Q: The target is an adenylylsulfate kinase-like kinase from Halobacteria, possibly a single domain.

Target sequence: MILVICGPPGAGKTTIATALADRLAARGEAVSLHHSDAFSSRTYEQLSNRARADPTDELTIVDGTFYKRHWQTQFRTLEDVRFVHVTASLETCLERNRTRAAPINEQGVHVVYREFAEPDAALEIDTDDCAVETAVDRIEDALEAWGWLADDA

Starting nanobody, numbered sequentially: QVQLQESGGGLVQAGGSLRLTCALSERDDDLDNLGWFRQPPGKEREFVASLFVSGDYTHYTDSVKGRFTISRDNAENTLYLQMNSLKTEDTAVYYCAAWDLGGDITSERAGYWGQGTQVTVSS

This is the structural model for those sequences.
Amino acid sequence: MILVICGPPGAGKTTIATALADRLAARGEAVSLHHSDAFSSRTYEQLSNRARADPTDELTIVDGTFYKRHWQTQFRTLEDVRFVHVTASLETCLERNRTRAAPINEQGVHVVYREFAEPDAALEIDTDDCAVETAVDRIEDALEAWGWLADDA
Amino acid sequence: QVQLQESGGGLVQAGGSLRLTCALSERDDDLDNLGWFRQPPGKEREFVASLFVSGDYTHYTDSVKGRFTISRDNAENTLYLQMNSLKTEDTAVYYCAAWDLGGDITSERAGYWGQGTQVTVSS
């Protein structure tokens, strides 16, 4: 089971993915988490290899921009993949990038935001409209509805 | 796998010009950024300029703005750095670099690097 958390830089993907993984681990779930930030070339090839190597009966969470159509298509060829699209306004993404410990080049934020291919996500989350805890609640509820997560015992 | 090869370095007097060339061995549709870095004598490698493949947006470190121009020839799969009004401070080994926007980008974390070409600016 592969959960892809995608969206522009500064939208809150890594924060949400980390908080979700932490919450599920605290429940006793076996979860793997892979970040695109570990790579700077052949990123989606390497992420795909990591996700494919994980146990298929456990949840794998992957975060990355996934802004190119063929990156999304590459992952959809894996079995049991669903996308969560995390967005915010461009202004919010730029502001959050400026306050990072290691800000990225702002033109990269603009390029990814402008050229983002529509991911046809199973869940859309706008972090202008909700806090991280609410976003994690919504993803956890979706995982339960999909049968990827058992109800809390 | 993409390989990068720089050329065009050399010795030049202050106020002069040089054009650096970087040949990329193959196209990689996943690469979003091409750029130039430099390592001055006794210093760490530092960002000089970058170009986003989408829309050819360019970025420069402050010390080279107005003097250096990054450009590319897509048909020849080649990146250029035109360096005008050179100063002795521009003396460095210049590196071509390429990376993707799959995760958060930083100029210091380029995925592919060339071998470097020496630029020496004499007074």

A: All structures and outcomes here are computed predictions, not measurements.

Q: What happens with tyrosine in place of the nanobody's Asp30 and serine in place of Gly103?

A: Asp30 hydrogen-bonds to the target's His70 and Trp71, while Gly103 grazes its Asp37 region. The mutant is predicted to bind much more weakly. No reliable pose emerges, and either edit could be responsible.

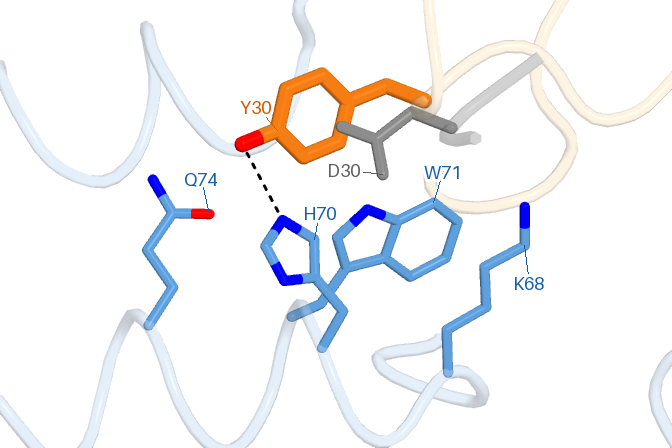
Tyrosine in place of Asp30 near His70 and Trp71, with the old side chain gray, the new orange and target residues blue. Here and below, any dashes link polar atoms that lie close in one sampled model; the text follows the consensus of the predictions, so the two can differ.

Q: What about isoleucine in place of Leu31, glutamate in place of Asp100 and proline in place of Gly102?

A: Leu31 brushes the target's Lys68, Asp100 hydrogen-bonds to its Ser40, Arg42 and Thr43, and Gly102's backbone bonds to its Ser36, Tyr44 and Thr65. Predicted binding is tighter, making this the running best. Glu100 keeps the Arg42 and Thr43 bonds, Pro102 trades its position's bonds for packing against the target's Gly108 and Val112, and Ile31 makes no lasting contact. Nonpolar packing may help, but the edits share the credit.

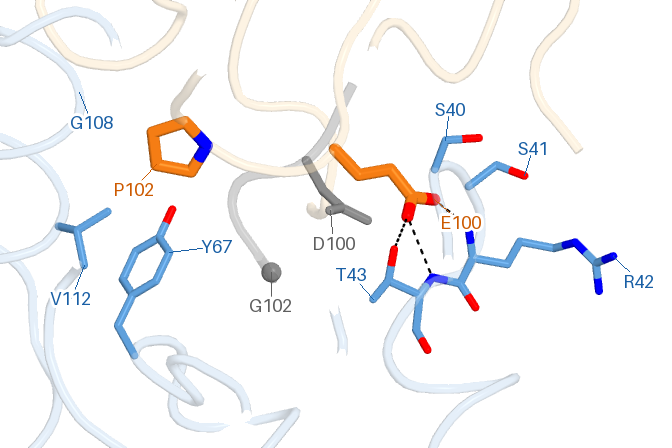
Glutamate in place of Asp100 and proline in place of Gly102, with Arg42, Thr43, Gly108 and Val112.

Q: And threonine in place of Asp30?

A: The aspartate bonds to the target's His70 and Trp71 and rests against that tryptophan. This edit alone is predicted to make binding much weaker, leaving no dependable pose. A neutral hydroxyl apparently cannot replace the carboxylate.

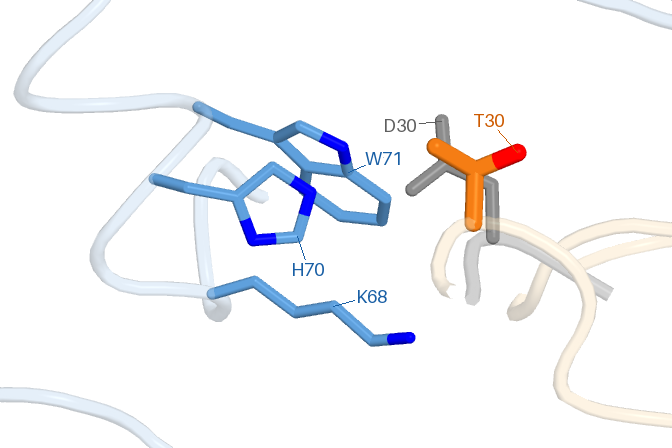
Threonine in place of Asp30, beside Lys68, His70 and Trp71.

Q: How do isoleucine in place of Tyr57 and tyrosine in place of Gly103 fare?

A: Tyr57, in CDR2, lies against the target's Gln107, and Gly103, in CDR3, skims its Ile104 and Asn105. The mutant is predicted to bind more tightly and becomes the running best. Ile57 hardly reaches Gln107, but Tyr103 meets the target's Pro9, Ile104 and Val112. Covering that hydrophobic patch plausibly helps, though the edit is not isolated.

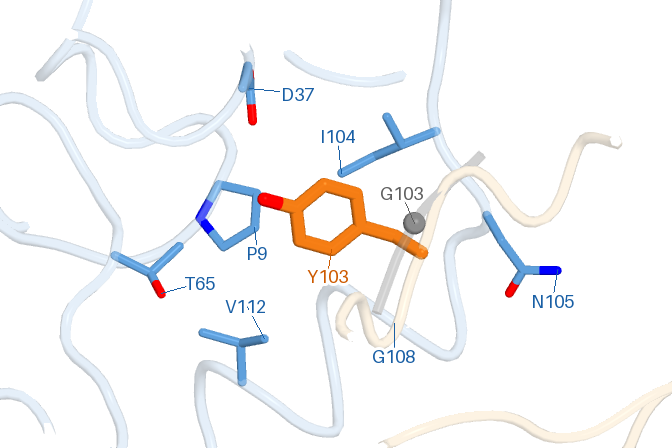
Tyrosine in place of Gly103, among Pro9, Ile104 and Val112.

Q: What of serine in place of Asp30 with tyrosine in place of Arg109?

A: Asp30 holds the target's His70 and Trp71, and Arg109 bonds to the backbone of its Asp37 and Phe39. Much weaker binding is predicted. The pose is uncertain, and two polar anchors change at once.

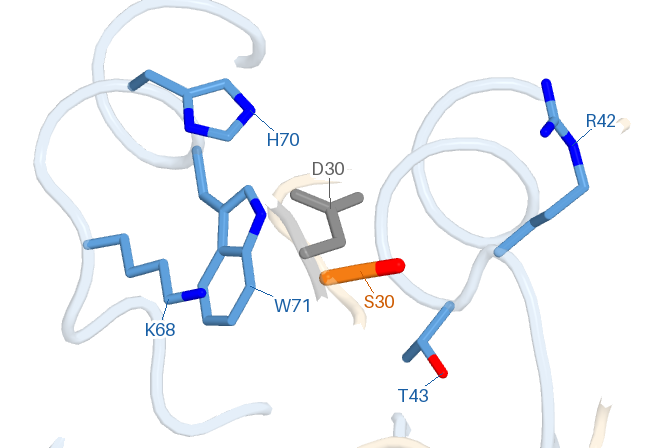
Serine in place of Asp30, near His70 and Trp71.

Q: And glutamine in place of Pro102?

A: The proline sits against the target's Val112. The mutant is predicted to bind more weakly. Glutamine touches the same valine, so contacts explain little; proline may usefully stiffen the loop.

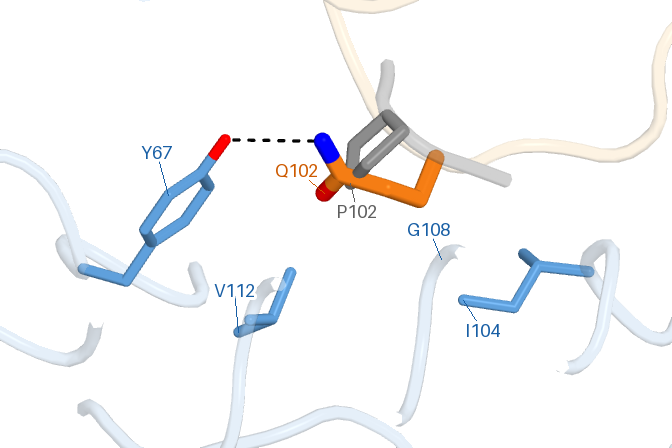
Glutamine in place of Pro102, near Gly108 and Val112.

Q: What follows from aspartate in place of Glu100 and proline in place of Tyr103?

A: Glu100 bonds to the target's Arg42 and Thr43, and Tyr103 covers its Pro9, Ile104 and Val112. Predicted binding is far weaker. The pose moves: Asp100 keeps those bonds, but Pro103 meets the target's Asp37 and the backbone of Ile104, and Pro102 leaves Val112. Lost hydrophobic packing is a likely contributor.

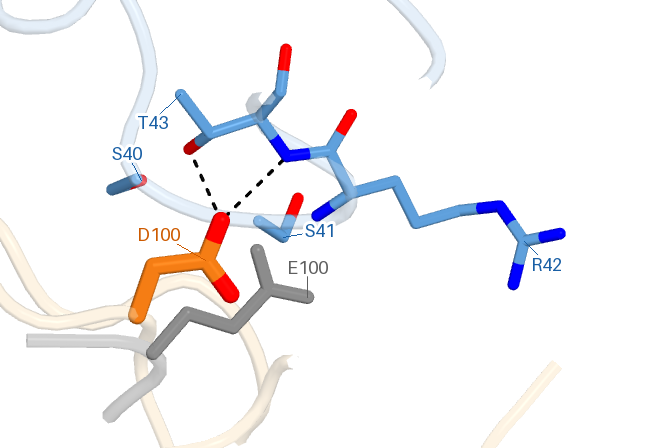
Aspartate in place of Glu100, beside Ser40, Ser41, Arg42 and Thr43.

Q: How about isoleucine in place of Phe52, threonine in place of Ser54 and aspartate in place of Gly111?

A: Phe52 lies on the target's Gln107, Gly108 and Val111, Ser54 bonds to its Glu115, and Gly111 grazes its Ser40 and Ser41. This mutant is expected to bind much more weakly. Without a credible pose, no single cause stands out.

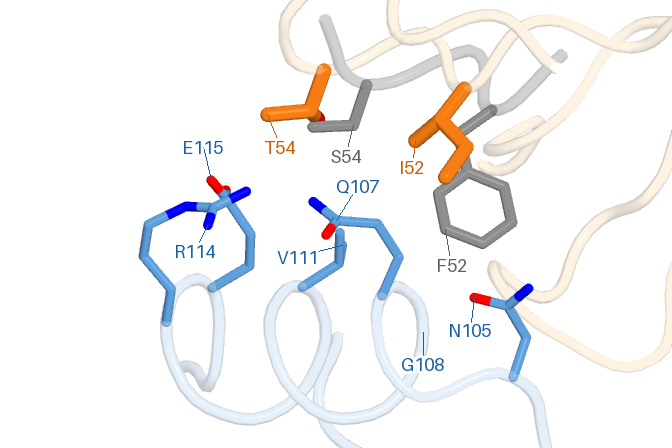
Isoleucine in place of Phe52 and threonine in place of Ser54, near Gln107, Val111 and Glu115.

Q: And asparagine in place of Asp29 with tyrosine in place of Glu100?

A: Asp29's backbone bonds to the target's Lys68, and Glu100 to its Arg42 and Thr43. The prediction is for much weaker binding, with no settled pose. Both edits remove an acid near a basic target residue, which may matter.

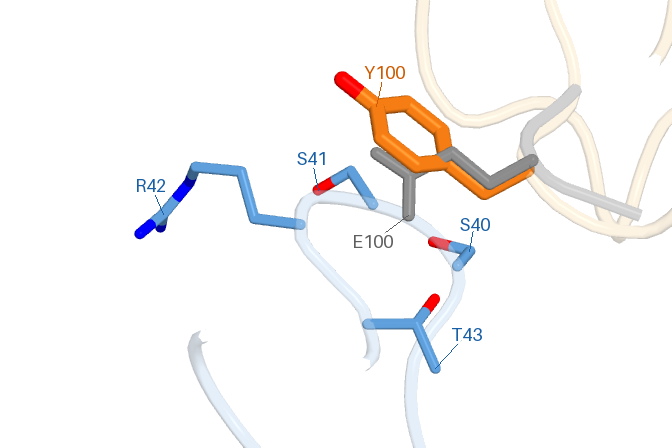
Tyrosine in place of Glu100, near Arg42 and Thr43.

Q: What does serine in place of Asp30 do alone?

A: Aspartate bonds to both His70 and Trp71 on the target. The mutant is predicted to bind far more weakly. Serine retains only the Trp71 bond, suggesting that the carboxylate's reach and charge matter.

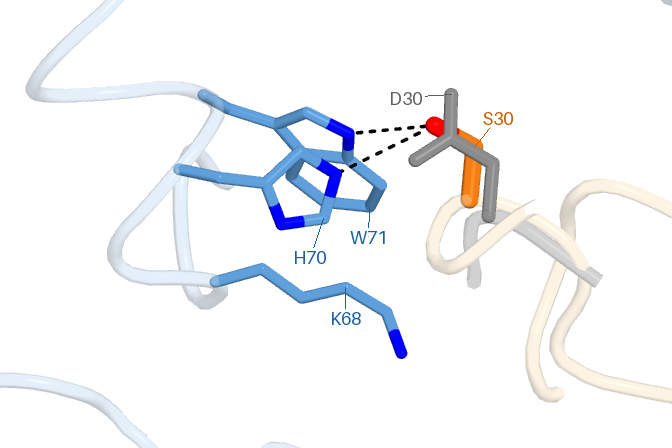
Serine in place of Asp30, beside Lys68, His70 and Trp71.

Q: What about phenylalanine in place of Asp29 and glutamate in place of Arg109?

A: Asp29 contacts the target's Lys68, and Arg109 the backbone of its Asp37 and Phe39. Modelled binding is much weaker, and the pose is unresolved. Glutamate cannot donate arginine's hydrogen bonds, though either edit could be at fault.

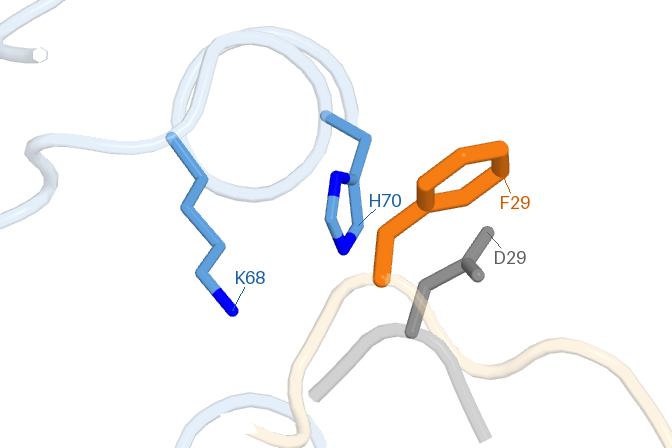
Phenylalanine in place of Asp29, near Lys68 and His70.

Q: And threonine in place of Ile31 with arginine in place of Gly111?

A: Ile31 only brushes the target's Lys68, and Gly111 its Ser40 and Ser41. Binding is predicted to be much weaker, with no trustworthy pose. Such faint contacts don't explain it; perhaps arginine lacks room.

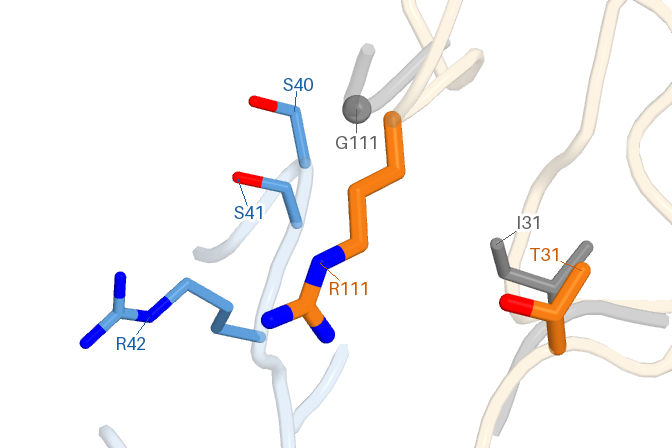
Arginine in place of Gly111 and threonine in place of Ile31, with Ser40, Ser41 and Arg42.

Q: How do serine in place of Asp32 and aspartate in place of Ile105 fare?

A: Asp32 bonds to the target's Tyr67 and forms a salt bridge with its Lys68; Ile105 has no stable contact. The pair is predicted to bind more tightly and becomes the running best. Ser32 only grazes those partners, Asp105 bonds to the target's Asn105, and Pro102 gains its Val111. These gains may outweigh the lost bridge.

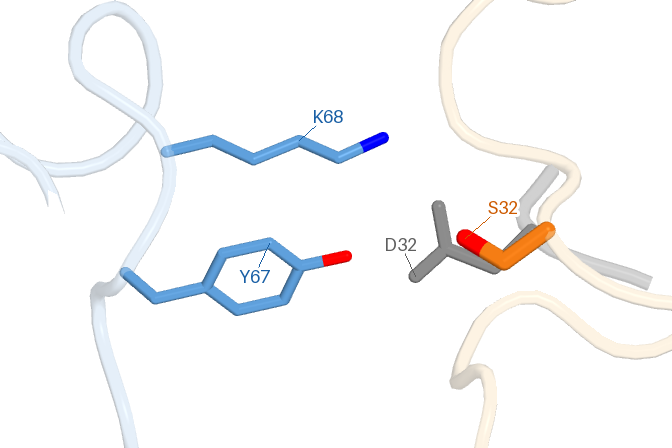
Serine in place of Asp32, beside Tyr67 and Lys68.

Q: And glutamate in place of Leu101?

A: The leucine lightly touches the target's Tyr67 and Trp71. Weaker binding is predicted. Glutamate bonds to the target's Tyr44 and Thr65, but Tyr103 loses its packing against Gly108 and Val112. Burying a charge may cost more than the bonds repay.

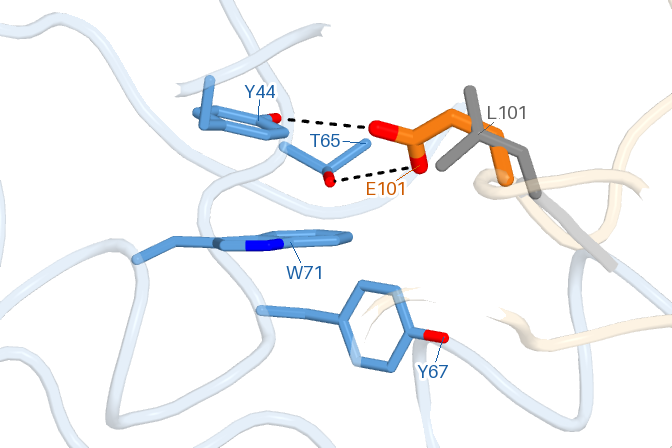
Glutamate in place of Leu101, among Tyr44, Thr65, Tyr67 and Trp71.

Q: What about leucine in place of Phe52?

A: The phenylalanine rests on the target's Asn105 and Gln107. This mutant is predicted to bind more tightly and takes over as the running best. Leucine meets the target's Gln107 and Val111, though Asp105 loses its hydrogen bond. The smaller hydrophobic side chain probably fits this helix better.

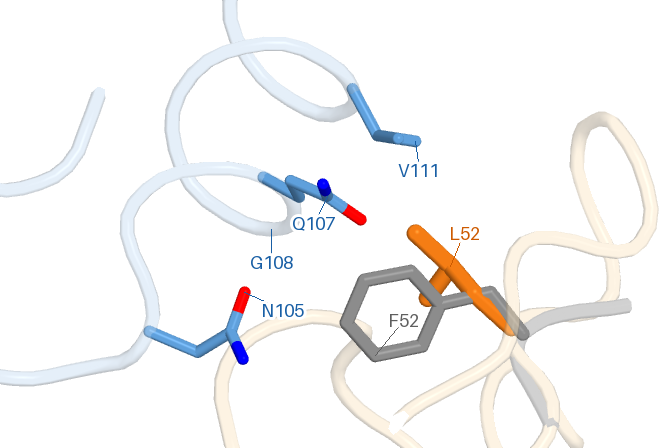
Leucine in place of Phe52, near Gln107 and Val111.

Q: And tyrosine in place of Asp30, asparagine in place of Asp105 and histidine in place of Arg109?

A: Asp30 bonds to the target's His70 and Trp71, Asp105 skims its Asn105, and Arg109 bonds to its Asp37 and Phe39 backbone. Predicted binding is far weaker. Tyr30 touches the same partners without bonding, the nanobody's Asn105 has no lasting contact, and His109 merely rests on the target's Ser40. Packing seems a poor substitute for those bonds.

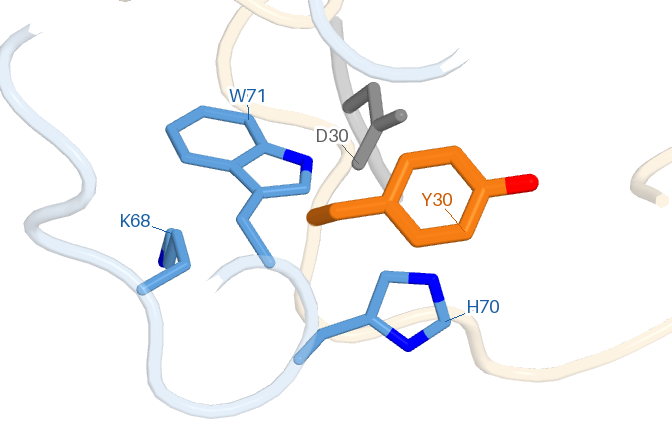
Tyrosine in place of Asp30, beside His70 and Trp71.

Q: What of threonine in place of Ser54 and tyrosine in place of Ile57?

A: Ser54 touches the target's Val111 and bonds to its Arg114 and Glu115; Ile57 grazes its Gln107. Predicted binding is about the same, and the running best stays. Thr54 loses the bonds while Tyr57 leans on Gln107, so the effects may cancel.

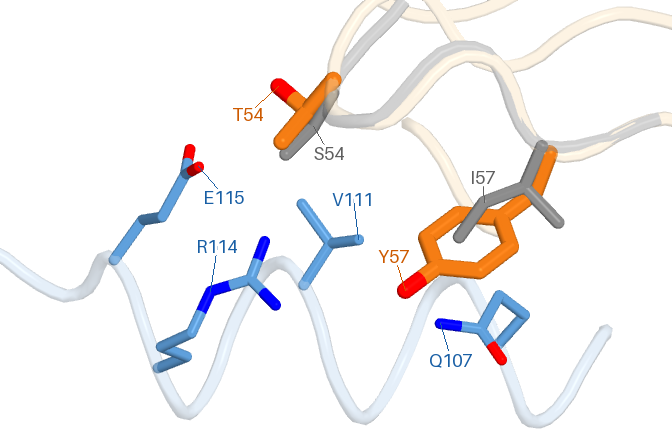
Threonine in place of Ser54 and tyrosine in place of Ile57, with Gln107, Val111, Arg114 and Glu115.

Q: And leucine in place of Ala110 with glutamate in place of Gly111?

A: Both original residues lightly touch the target's Ser40, and Gly111 also its Ser41. The mutant is predicted to bind much more weakly. No convincing pose appears; larger side chains may crowd this loop.

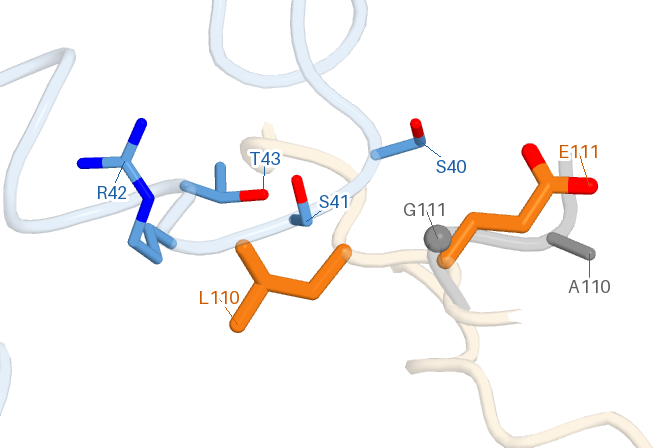
Leucine in place of Ala110 and glutamate in place of Gly111, laid onto the earlier design's pose near Ser40 and Ser41.

Q: Which design is best overall?

A: The one completed by Leu52, which also carries Ile31, Ser32, Ile57, Glu100, Pro102, Tyr103 and Asp105. It is predicted to bind much more tightly than the start, with a confidently modelled interface.

Its sequence: QVQLQESGGGLVQAGGSLRLTCALSERDDDISNLGWFRQPPGKEREFVASLLVSGDITHYTDSVKGRFTISRDNAENTLYLQMNSLKTEDTAVYYCAAWELPYDDTSERAGYWGQGTQVTVSS

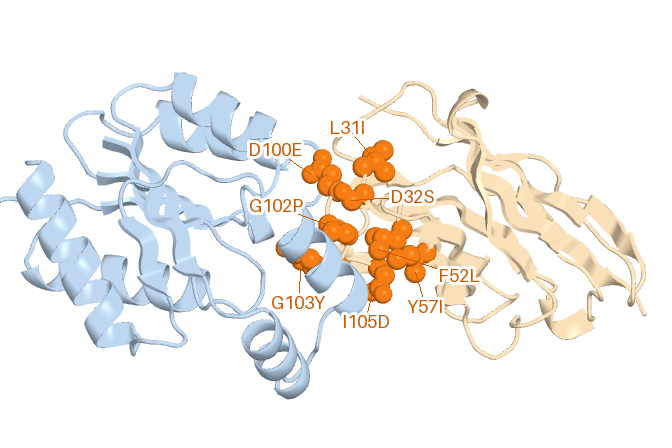
The final complex, target pale blue and nanobody pale orange, with changed side chains as orange spheres.

Q: What does this target want from a binder?

A: The predictions favor aspartate at binder position 30, facing the target's His70 and Trp71. They favor nonpolar packing by the binder's Leu52, Leu101, Pro102 and Tyr103 across the target's Pro9, Trp71, Ile104, Val111 and Val112. Less directly, they support hydrogen bonding from Glu100 to the target's Arg42 and Thr43, and from Arg109 to its Asp37 and Phe39 backbone.

They disfavor replacing Asp30, or putting glutamate at 101 or glutamine at 102. Every mutant replacing Asp29, Arg109 or Gly111 is also predicted to bind much more weakly, though always with other edits present.